A single arginine, set in a loop of the target, was touched by both chains of the starting antibody. The target was a putative uroporphyrin-III C-methyltransferase from Gammaproteobacteria, possibly just one domain of it, and the binder was an Fv. Every structure and effect described here was computed, and none was measured.

Target sequence: MIVCKRVYEDKDGYNEGYRVLVDKLWPRGVKKADFHYDEWNKAVAPSTELRKWFHETEDFAEFTQRYNKELEASPENWQSLLAIAKEKSLVLLYSGKDEQHNNAVVLKNFLEHRLSEIK

Starting design: VH: EVQLVQSGGDLVQPGGSLRLSCAVSGFKISEYEFTWVRQAPGRGLEWVSLIDSSGGTEYADSVKGRFTISRDNSKNTLYLQMNSLRVEDTAVYYCARDYDTFFQPYGLEYWGQGTLVTVSS VL: DIQMTQSPSALSASVGDRVTITCQASQDIIDFLNWYQQKPGKAPKLLIYDTDVLETGVPSRFSGGGSGTDFTFTISSLQPEDIATYYCHQGMDFSTTFGQGTKVELK

Modelled complex:
């Protein structure tokens, strides 16, 4: 089971599972000592160039296509996450305020598709 | 086209009040974080205040209790209300947008042109 | 607040020289370090964010580096238009703070 959880909405709750921060940048205002996570996977986050491009365009549909291609090109960045998701809950942590249109949601859908292909 | 157009700078006496405005075009201010930064003559940049997209605010210790950052989303305008002004508040004041690509801070990418506030008897 | 200590406060260099400015944070700010250029009478201009990422349209002679508490800003070959004051800036906390500035002048 793969879930996305916003870092700033997680202050009162704690989800069991493997908790992975999937943003390139550390969440502003969050101290490492105060934040529970198992892994910060900067490599699986959208590339700096894609982040800059999305900053300029705000086109989420095209962002989704380009991020999927980045993930397809670098399986080494997410293979371990796929393996974890087969055995236990995977929690994708992100900081953005749009809970429906963010990098974690795209990654979740990508990993779920890859899980369905293994069978 | 993104623009931050500032107004409201003036000469005021110590103890006086002034409200700075930052009129924004090219995007909705409700979706971003904003910062006021000031620069005393011949000095460096000093952070003053921040308002986040949820309306949360932060202030530098030197202005806390005297300055209030706010926004009016219907006018797409940011404000800095400055009360109990002191001579050391004399500076050029800038508003700036902090843009969160994927909802993370990105640095102060867009700046207003600056407005001078002079506090002098 | 996180204090940013920038060094040197001023420097003189010739066109073509390599210029290096350092910035030290009072506590770990990971990679949340930005660099701005400011010319007299103008608002600051963002050059570098996230320690080493160039803003769109910034020439490749500008670069940044470091991590944690110790950061650098480099102009590989100084040009006349690079004469300005440069500031580092931390975005780790909401109370974001700037270094004191480094004035770069022609020799």
């Amino acid at each position: 089971m793969i879930v996305c959880k916003r870092v700033y909405e997680d202050k009162d709750g704690y989800n069991e599972g493997y908790r992975v921060l999937v943003d390139k940048l550390w969440p502003r205002g969050v101290k490492k000592a105060d934040f529970h996570y198992d892994e910060w996977n900067k490599a699986v986050a959208p590339s700096t160039e894609l982040r800059k491009w999305f900053h300029e365009t705000e086109d989420f549909a095209e962002f989704t296509q380009r991020y999927n291609k980045e993930l397809e090109a670098s399986p080494e960045n997410w293979q371990s996450l796929l393996a974890i998701a087969k055995e236990k809950s995977l929690v994708l942590l992100y900081s953005g305020k749009d809970e429906q249109h963010n990098n974690a949601v795209v990654l979740k859908n990508f990993l779920e598709h890859r899980l369905s292909e293994i069978k | 086209e993104v623009q931050l157009v500032q107004s409201g700078g003036d000469l005021v006496q110590p103890g006086g009040s002034l409200r700075l405005s930052c009129a924004v075009s090219g995007f909705k201010i409700s979706e971003y974080e904003f910062t006021w930064v000031r620069q005393a003559p011949g000095r460096g940049l000093e952070w003053v205040s921040l308002i986040d997209s949820s309306g949360g605010t932060e202030y530098a210790d030197s202005v806390k209790g005297r300055f209030t950052i706010s926004r009016d989303n219907s006018k797409n305008t940011l404000y800095l209300q400055m009360n109990s002004l002191r001579v050391e508040d004399t500076a050029v004041y800038y508003c700036a947008r902090d843009y969160d690509t994927f909802f993370q801070p990105y640095g102060l990418e867009y700046w207003g042109q600056g407005t001078l506030v002079t506090v002098s008897s | 607040d996180i204090q940013m200590t920038q060094s040197p406060s001023a420097l003189s260099a010739s066109v073509g020289d390599r210029v290096t400015i350092t910035c030290q944070a009072s506590q770990d700010i990971i990679d949340f370090l930005n660099w701005y250029q400011q010319k007299p009478g103008k608002a600051p201009k963002l050059l570098i964010y996230d320690t080493d990422v160039l803003e769109t349209g910034v020439p490749s002679r500008f670069s940044g580096g470091g991590s944690g508490t110790d950061f650098t800003f480099t102009i590989s070959s100084l040009q006349p238009e690079d004469i300005a004051t440069y500031y580092c800036h931390q975005g780790m906390d909401f109370s974001t703070t700037f270094g004191q500035g480094t004035k770069v002048e022609l020799k």

Numbering runs sequentially along each chain, and residues without a heavy-chain or light-chain label belong to the target. The arginine, Arg28, formed salt bridges with heavy-chain Glu33 and Asp98. The heavy-chain CDR-H3 loop reached the helix bearing Phe54 and His55, while the light chain covered Leu25, Trp26 and Trp40. Each candidate was compared with the working design, the best so far.

The first candidate, heavy-chain F103R, weakened predicted binding. The phenylalanine, in CDR-H3, had only grazed Gly96, and the variant could not be placed reliably. A positive charge may have been unwelcome near Arg28 and Lys97.

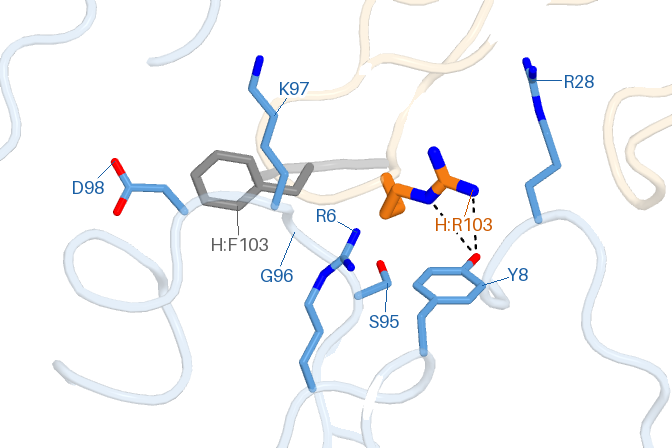
Heavy-chain F103R near the target's Arg28, Gly96 and Lys97, with the old side chain gray, the new one orange and target residues blue. The close-ups each come from a single predicted structure, whose polar contacts are dashed; the description keeps to bonds found in a majority of the models.

With heavy-chain L50D+R97F and light-chain V53K+F94I, predicted binding was weaker. Light-chain Phe94 in CDR-L3 had rested on Arg28 and Gly29, while the other replaced residues were peripheral. No dependable model emerged, so the cause stayed open.

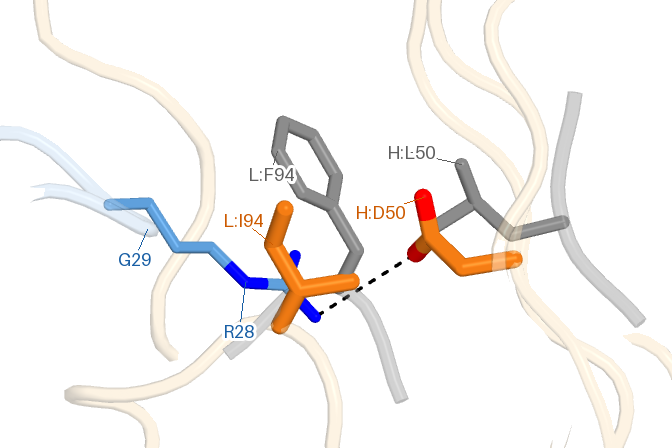
Light-chain F94I and heavy-chain L50D beside the target's Arg28 and Gly29.

Heavy-chain D98Y+F102D+F103Q with light-chain T56R gave weaker predicted binding. These edits removed the acid pairing with Arg28 and the ring lying against Phe54. The new arrangement was uncertain, but making the CDR-H3 tip polar plausibly cost hydrophobic contact.

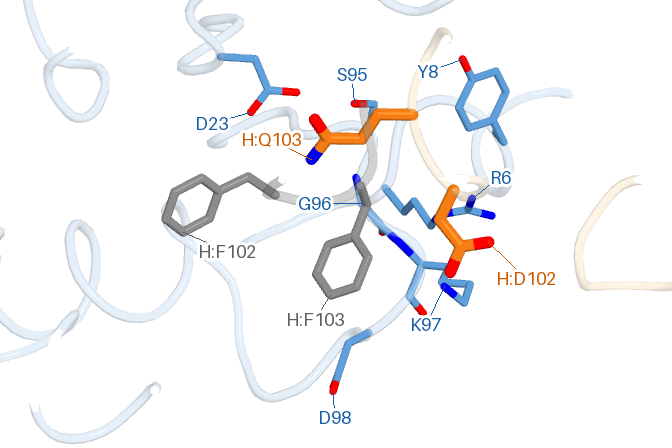
Heavy-chain F102D+F103Q, laid onto the earlier pose, near the target's Ser95, Gly96 and Lys97.

Heavy-chain D100S+F102M+Y106L strengthened predicted binding and became the working design. Where heavy-chain Phe102 had met only Phe54, methionine also reached Phe60, Phe63 and Asn102, suggesting that a flexible side chain fitted this aromatic cluster well. The new serine brushed His55, the leucine retained the tyrosine's contact there, and heavy-chain Phe103 settled against Pro46. The three CDR-H3 edits shared the credit.

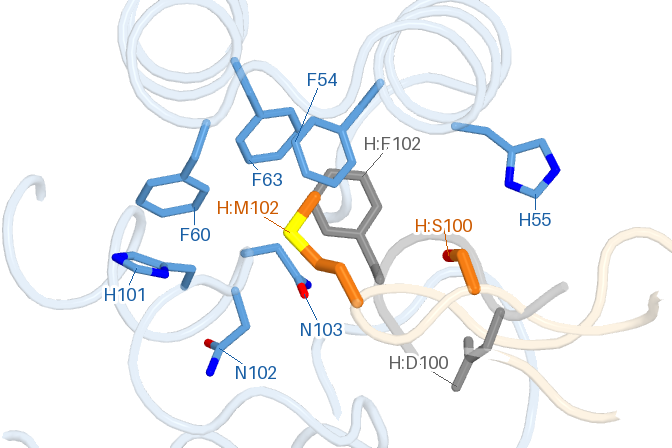
Heavy-chain F102M+D100S with the target's Phe54, His55, Phe60 and Phe63.

Predicted binding became much weaker with heavy-chain Y110D and light-chain F94Y. The first put an acid near Glu56, inviting repulsion, and the second added a hydroxyl to a ring lying on Arg28. Without a trustworthy structure, neither could be singled out.

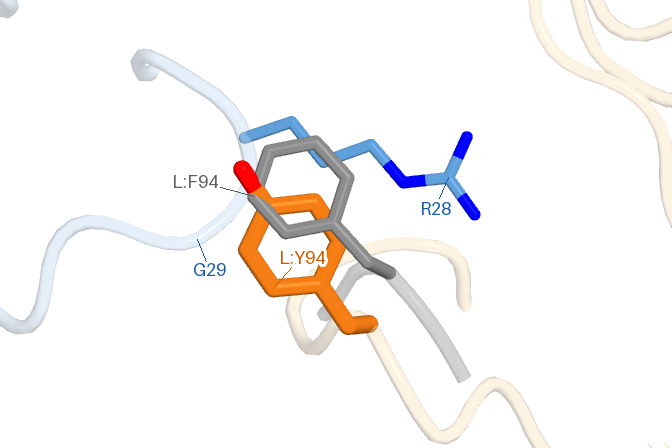
Light-chain F94Y next to the target's Arg28 and Gly29.

Light-chain D31M+D93L made predicted binding far weaker. Light-chain Asp31 in CDR-L1 had formed a salt bridge with Lys42, and light-chain Asp93 had skirted Arg28 and Gly29. The variant's position was unresolved, but losing acids beside basic residues was a likely penalty.

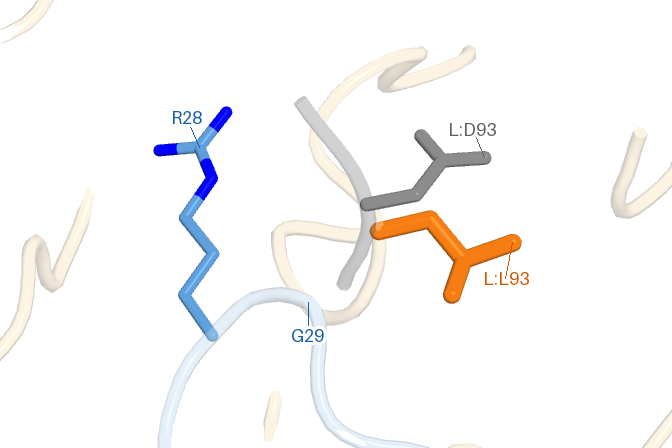
Light-chain D93L next to the target's Arg28 and Gly29.

Light-chain I30Y gave stronger predicted binding and was kept. The isoleucine had lain against Trp26, Lys32 and Trp40. Tyrosine held both tryptophans and hydrogen-bonded to Lys32, its flat ring probably suiting their broad faces. Farther off, the CDR-H3 backbone gained hydrogen bonds to Arg51, although light-chain Phe32 lost Trp26.

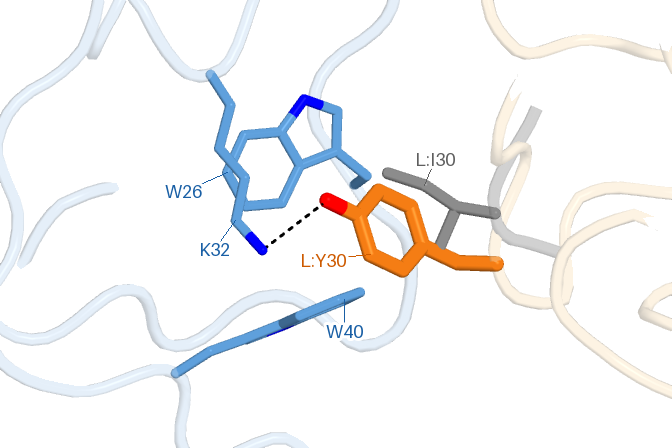
Light-chain I30Y among the target's Trp26, Lys32 and Trp40.

Heavy-chain Y99L left predicted binding much weaker. In the working design, this CDR-H3 tyrosine hydrogen-bonded to the Ser95 backbone. Leucine offered neither ring nor hydroxyl, and the resulting model was too uncertain to show which mattered.

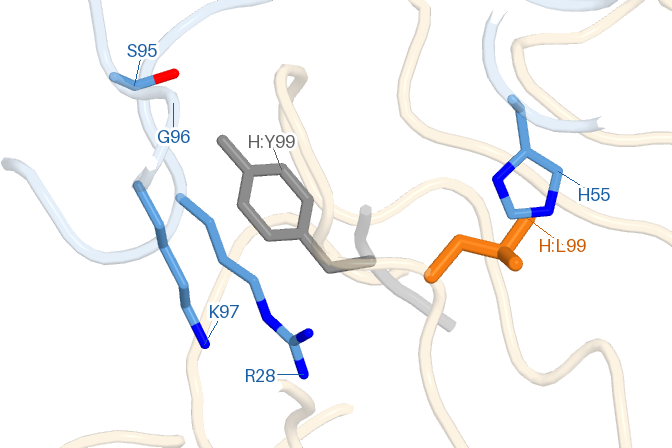
Heavy-chain Y99L near the target's His55 and Ser95.

Heavy-chain T101D with light-chain F32N left predicted binding about the same, so neither was adopted. The threonine's backbone hydrogen bonds to the target's Lys97 and Asp98 gave way to a glancing contact with His55, while asparagine stayed on Leu25 as phenylalanine had. Heavy-chain Tyr99 gained His55 and heavy-chain Met102 lost Phe63, so the changes may have cancelled.

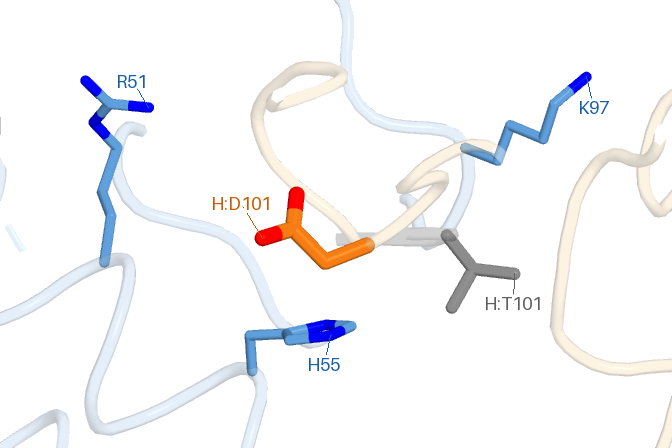
Heavy-chain T101D with the target's Arg51, His55 and Lys97.

For heavy-chain S53A+F103L+Q104G, predicted binding was weaker. Alanine leaned on Lys97, and leucine kept Phe54, Phe63 and Asn103 while exchanging Pro46 for Arg51. Glycine, however, gave up the glutamine's packing on Asp23 and Leu25 and its hydrogen bonds to Leu25, Arg51 and Ser95. That loss was the likeliest cause, though it was not isolated.

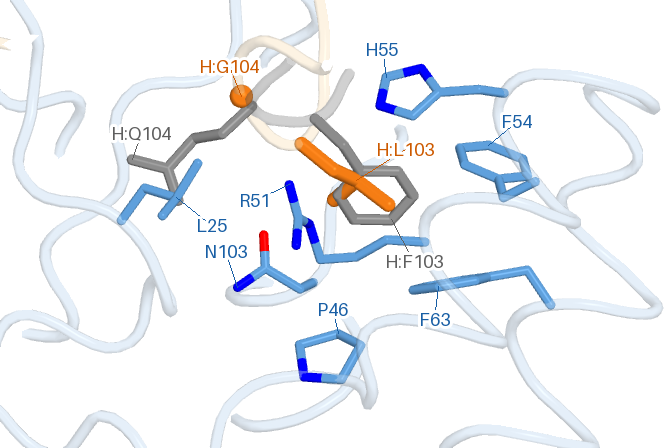
Heavy-chain F103L+Q104G with the target's Leu25, Pro46, Arg51, Phe54 and Phe63.

Heavy-chain Y99R with light-chain Y30T+D31E+Y49H produced far weaker predicted binding. Arginine lay against His55 without the tyrosine's bond to Ser95. Threonine kept Trp40 but lost Trp26 and Lys32, and the framework histidine lost Thr48, while glutamate preserved the Lys42 salt bridge. Removing the tyrosine rings probably did the harm.

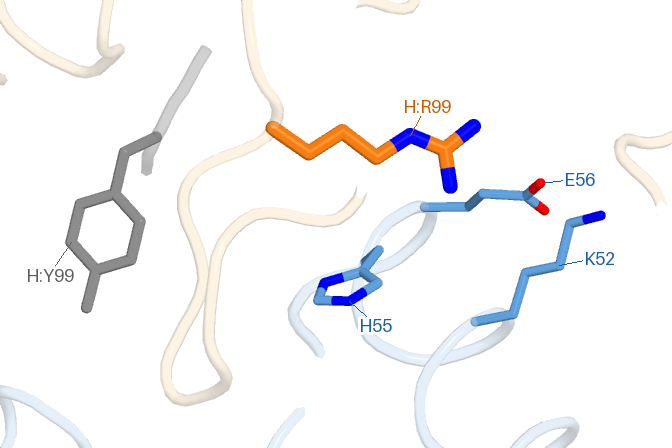
Heavy-chain Y99R near the target's Lys52, His55 and Glu56, with the old binder laid onto the new pose.

Heavy-chain T101M made predicted binding stronger and joined the working design. The threonine's backbone bonds to the target's Lys97 and Asp98 disappeared, and methionine found no steady partner. Heavy-chain Glu109 traded a salt bridge with Lys52 for a hydrogen bond to His55 and moved clear of the like-charged Glu56. The edited residue's own contacts did not explain the gain.

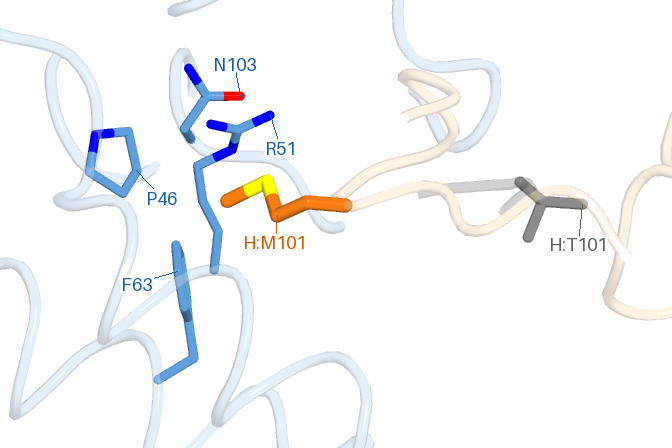
Heavy-chain T101M near the target's Pro46, Arg51, Phe63 and Asn103, with the old binder laid onto the new pose.

On this new background, heavy-chain Y99L gave much weaker predicted binding. The tyrosine had now been resting on His55, and leucine again yielded no reliable complex. An aliphatic side chain seemed a poor substitute for the ring in either setting.

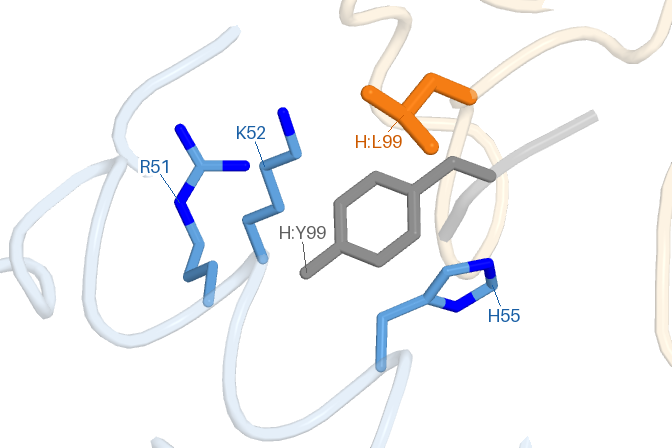
Heavy-chain Y99L beside the target's Arg51, Lys52 and His55.

Heavy-chain S53T with light-chain D31E+F32H+G91T brought stronger predicted binding, and all four were carried forward. Histidine kept the phenylalanine's contact with Leu25, added Arg28 and hydrogen-bonded to the Trp26 backbone, as a ring with polar nitrogens can. The other edited positions kept their contacts with Lys97, Lys42 and Arg28, making histidine the likeliest contributor. The gain came even though heavy-chain Asp98 lost its salt bridge to Arg28.

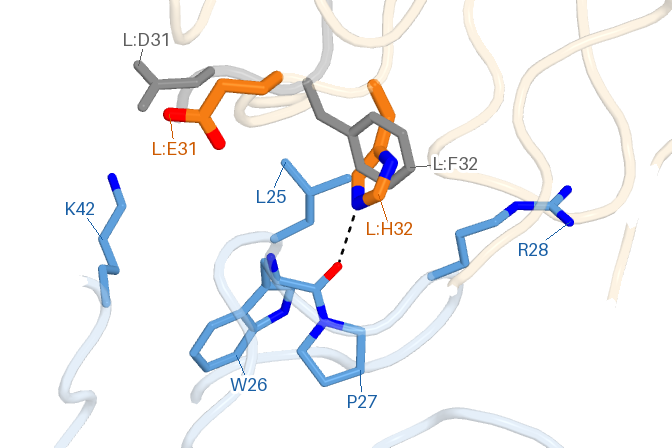
Light-chain F32H+D31E with the target's Leu25, Trp26, Arg28 and Lys42.

Heavy-chain Y99F left predicted binding essentially unchanged and was set aside. Phenylalanine stayed on His55 but lost the tyrosine's hydrogen bond to Glu58. Taken with the leucine results, this implied that the ring mattered more than the hydroxyl.

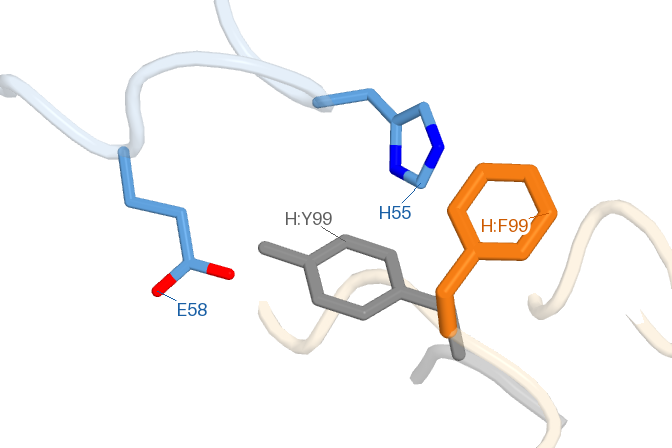
Heavy-chain Y99F with the target's His55 and Glu58.

With heavy-chain P105S and light-chain Y30F, predicted binding was stronger, and both entered the working design. Serine gave up the proline's contact with Arg28 and only skimmed Leu25, while heavy-chain Gln104 moved onto Arg28. Phenylalanine kept both tryptophans and added packing on Lys32, where the tyrosine had no longer been hydrogen-bonding. Either a freer loop or a better-seated ring could have helped.

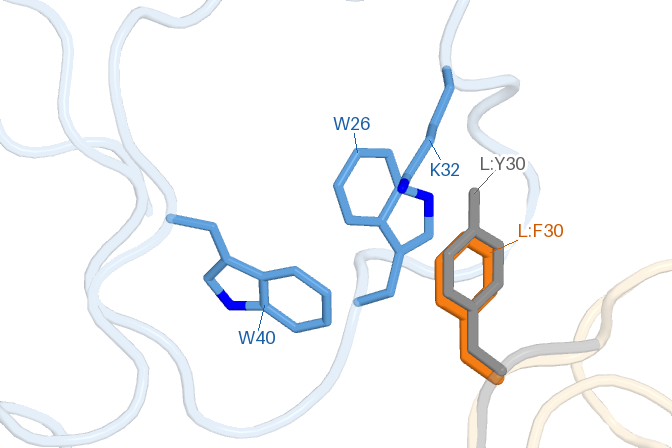
Light-chain Y30F among the target's Trp26, Lys32 and Trp40.

Heavy-chain S100D made no appreciable difference to predicted binding and was not retained. Serine had grazed Lys97, and the restored aspartate grazed both Lys97 and Arg28 without forming a salt bridge. This position appeared to contribute little.

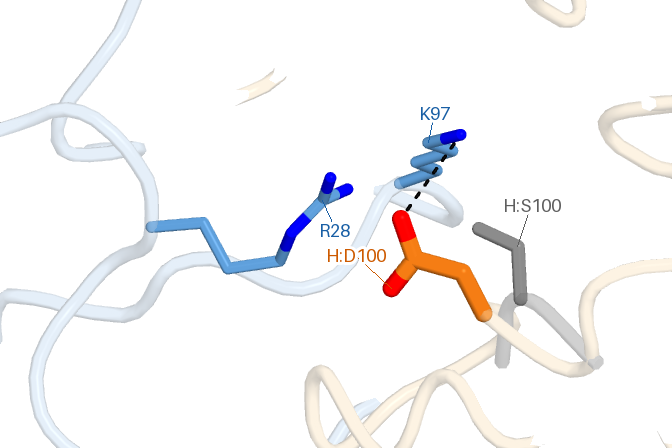
Heavy-chain S100D near the target's Arg28 and Lys97.

The best design overall carried heavy-chain S53T+D100S+T101M+F102M+P105S+Y106L and light-chain I30F+D31E+F32H+G91T. Its predicted binding was far stronger than at the start, and its interface was modelled with confidence.

Final design: VH: EVQLVQSGGDLVQPGGSLRLSCAVSGFKISEYEFTWVRQAPGRGLEWVSLIDTSGGTEYADSVKGRFTISRDNSKNTLYLQMNSLRVEDTAVYYCARDYSMMFQSLGLEYWGQGTLVTVSS VL: DIQMTQSPSALSASVGDRVTITCQASQDIFEHLNWYQQKPGKAPKLLIYDTDVLETGVPSRFSGGGSGTDFTFTISSLQPEDIATYYCHQTMDFSTTFGQGTKVELK

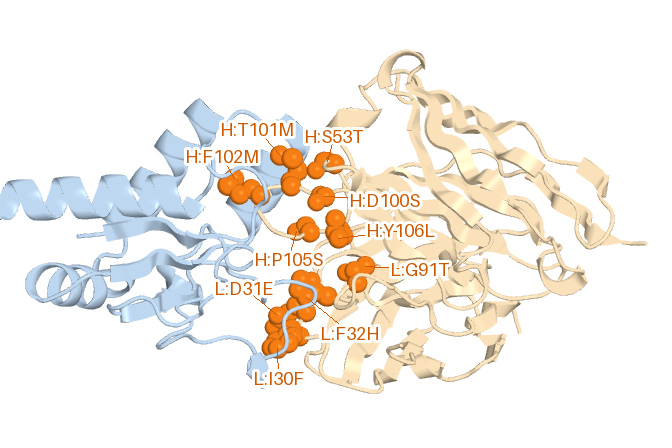
The whole final complex, with the target pale blue, the binder pale orange and side chains that differ from the start as orange spheres.

Against this target, the predictions favored a hydrophobic CDR-H3 tip on the cluster of Phe54, Phe60 and Phe63. Methionines at heavy-chain 101 and 102 and phenylalanine at heavy-chain 103 all reached Phe54 in the final model. The predictions also favored an aromatic ring at heavy-chain 99 against His55, with glutamine at heavy-chain 104 bonding to the target's loop backbone.

On the light chain, the favored pattern was an aromatic residue at 30 against Trp26 and Trp40, an acid at 31 for Lys42, and histidine at 32 beside Leu25 and Trp26. CDR-L3 held Arg28 and Gly29 through backbone hydrogen bonds and light-chain Phe94.

The clearest things to avoid were leucine at heavy-chain 99 and arginine at heavy-chain 103. Less certainly, because they came with other edits, the predictions disfavored an acid at heavy-chain 102, glycine at heavy-chain 104, a small residue at light-chain 30, replacing light-chain Phe94, and removing the acids facing Lys42 and Arg28.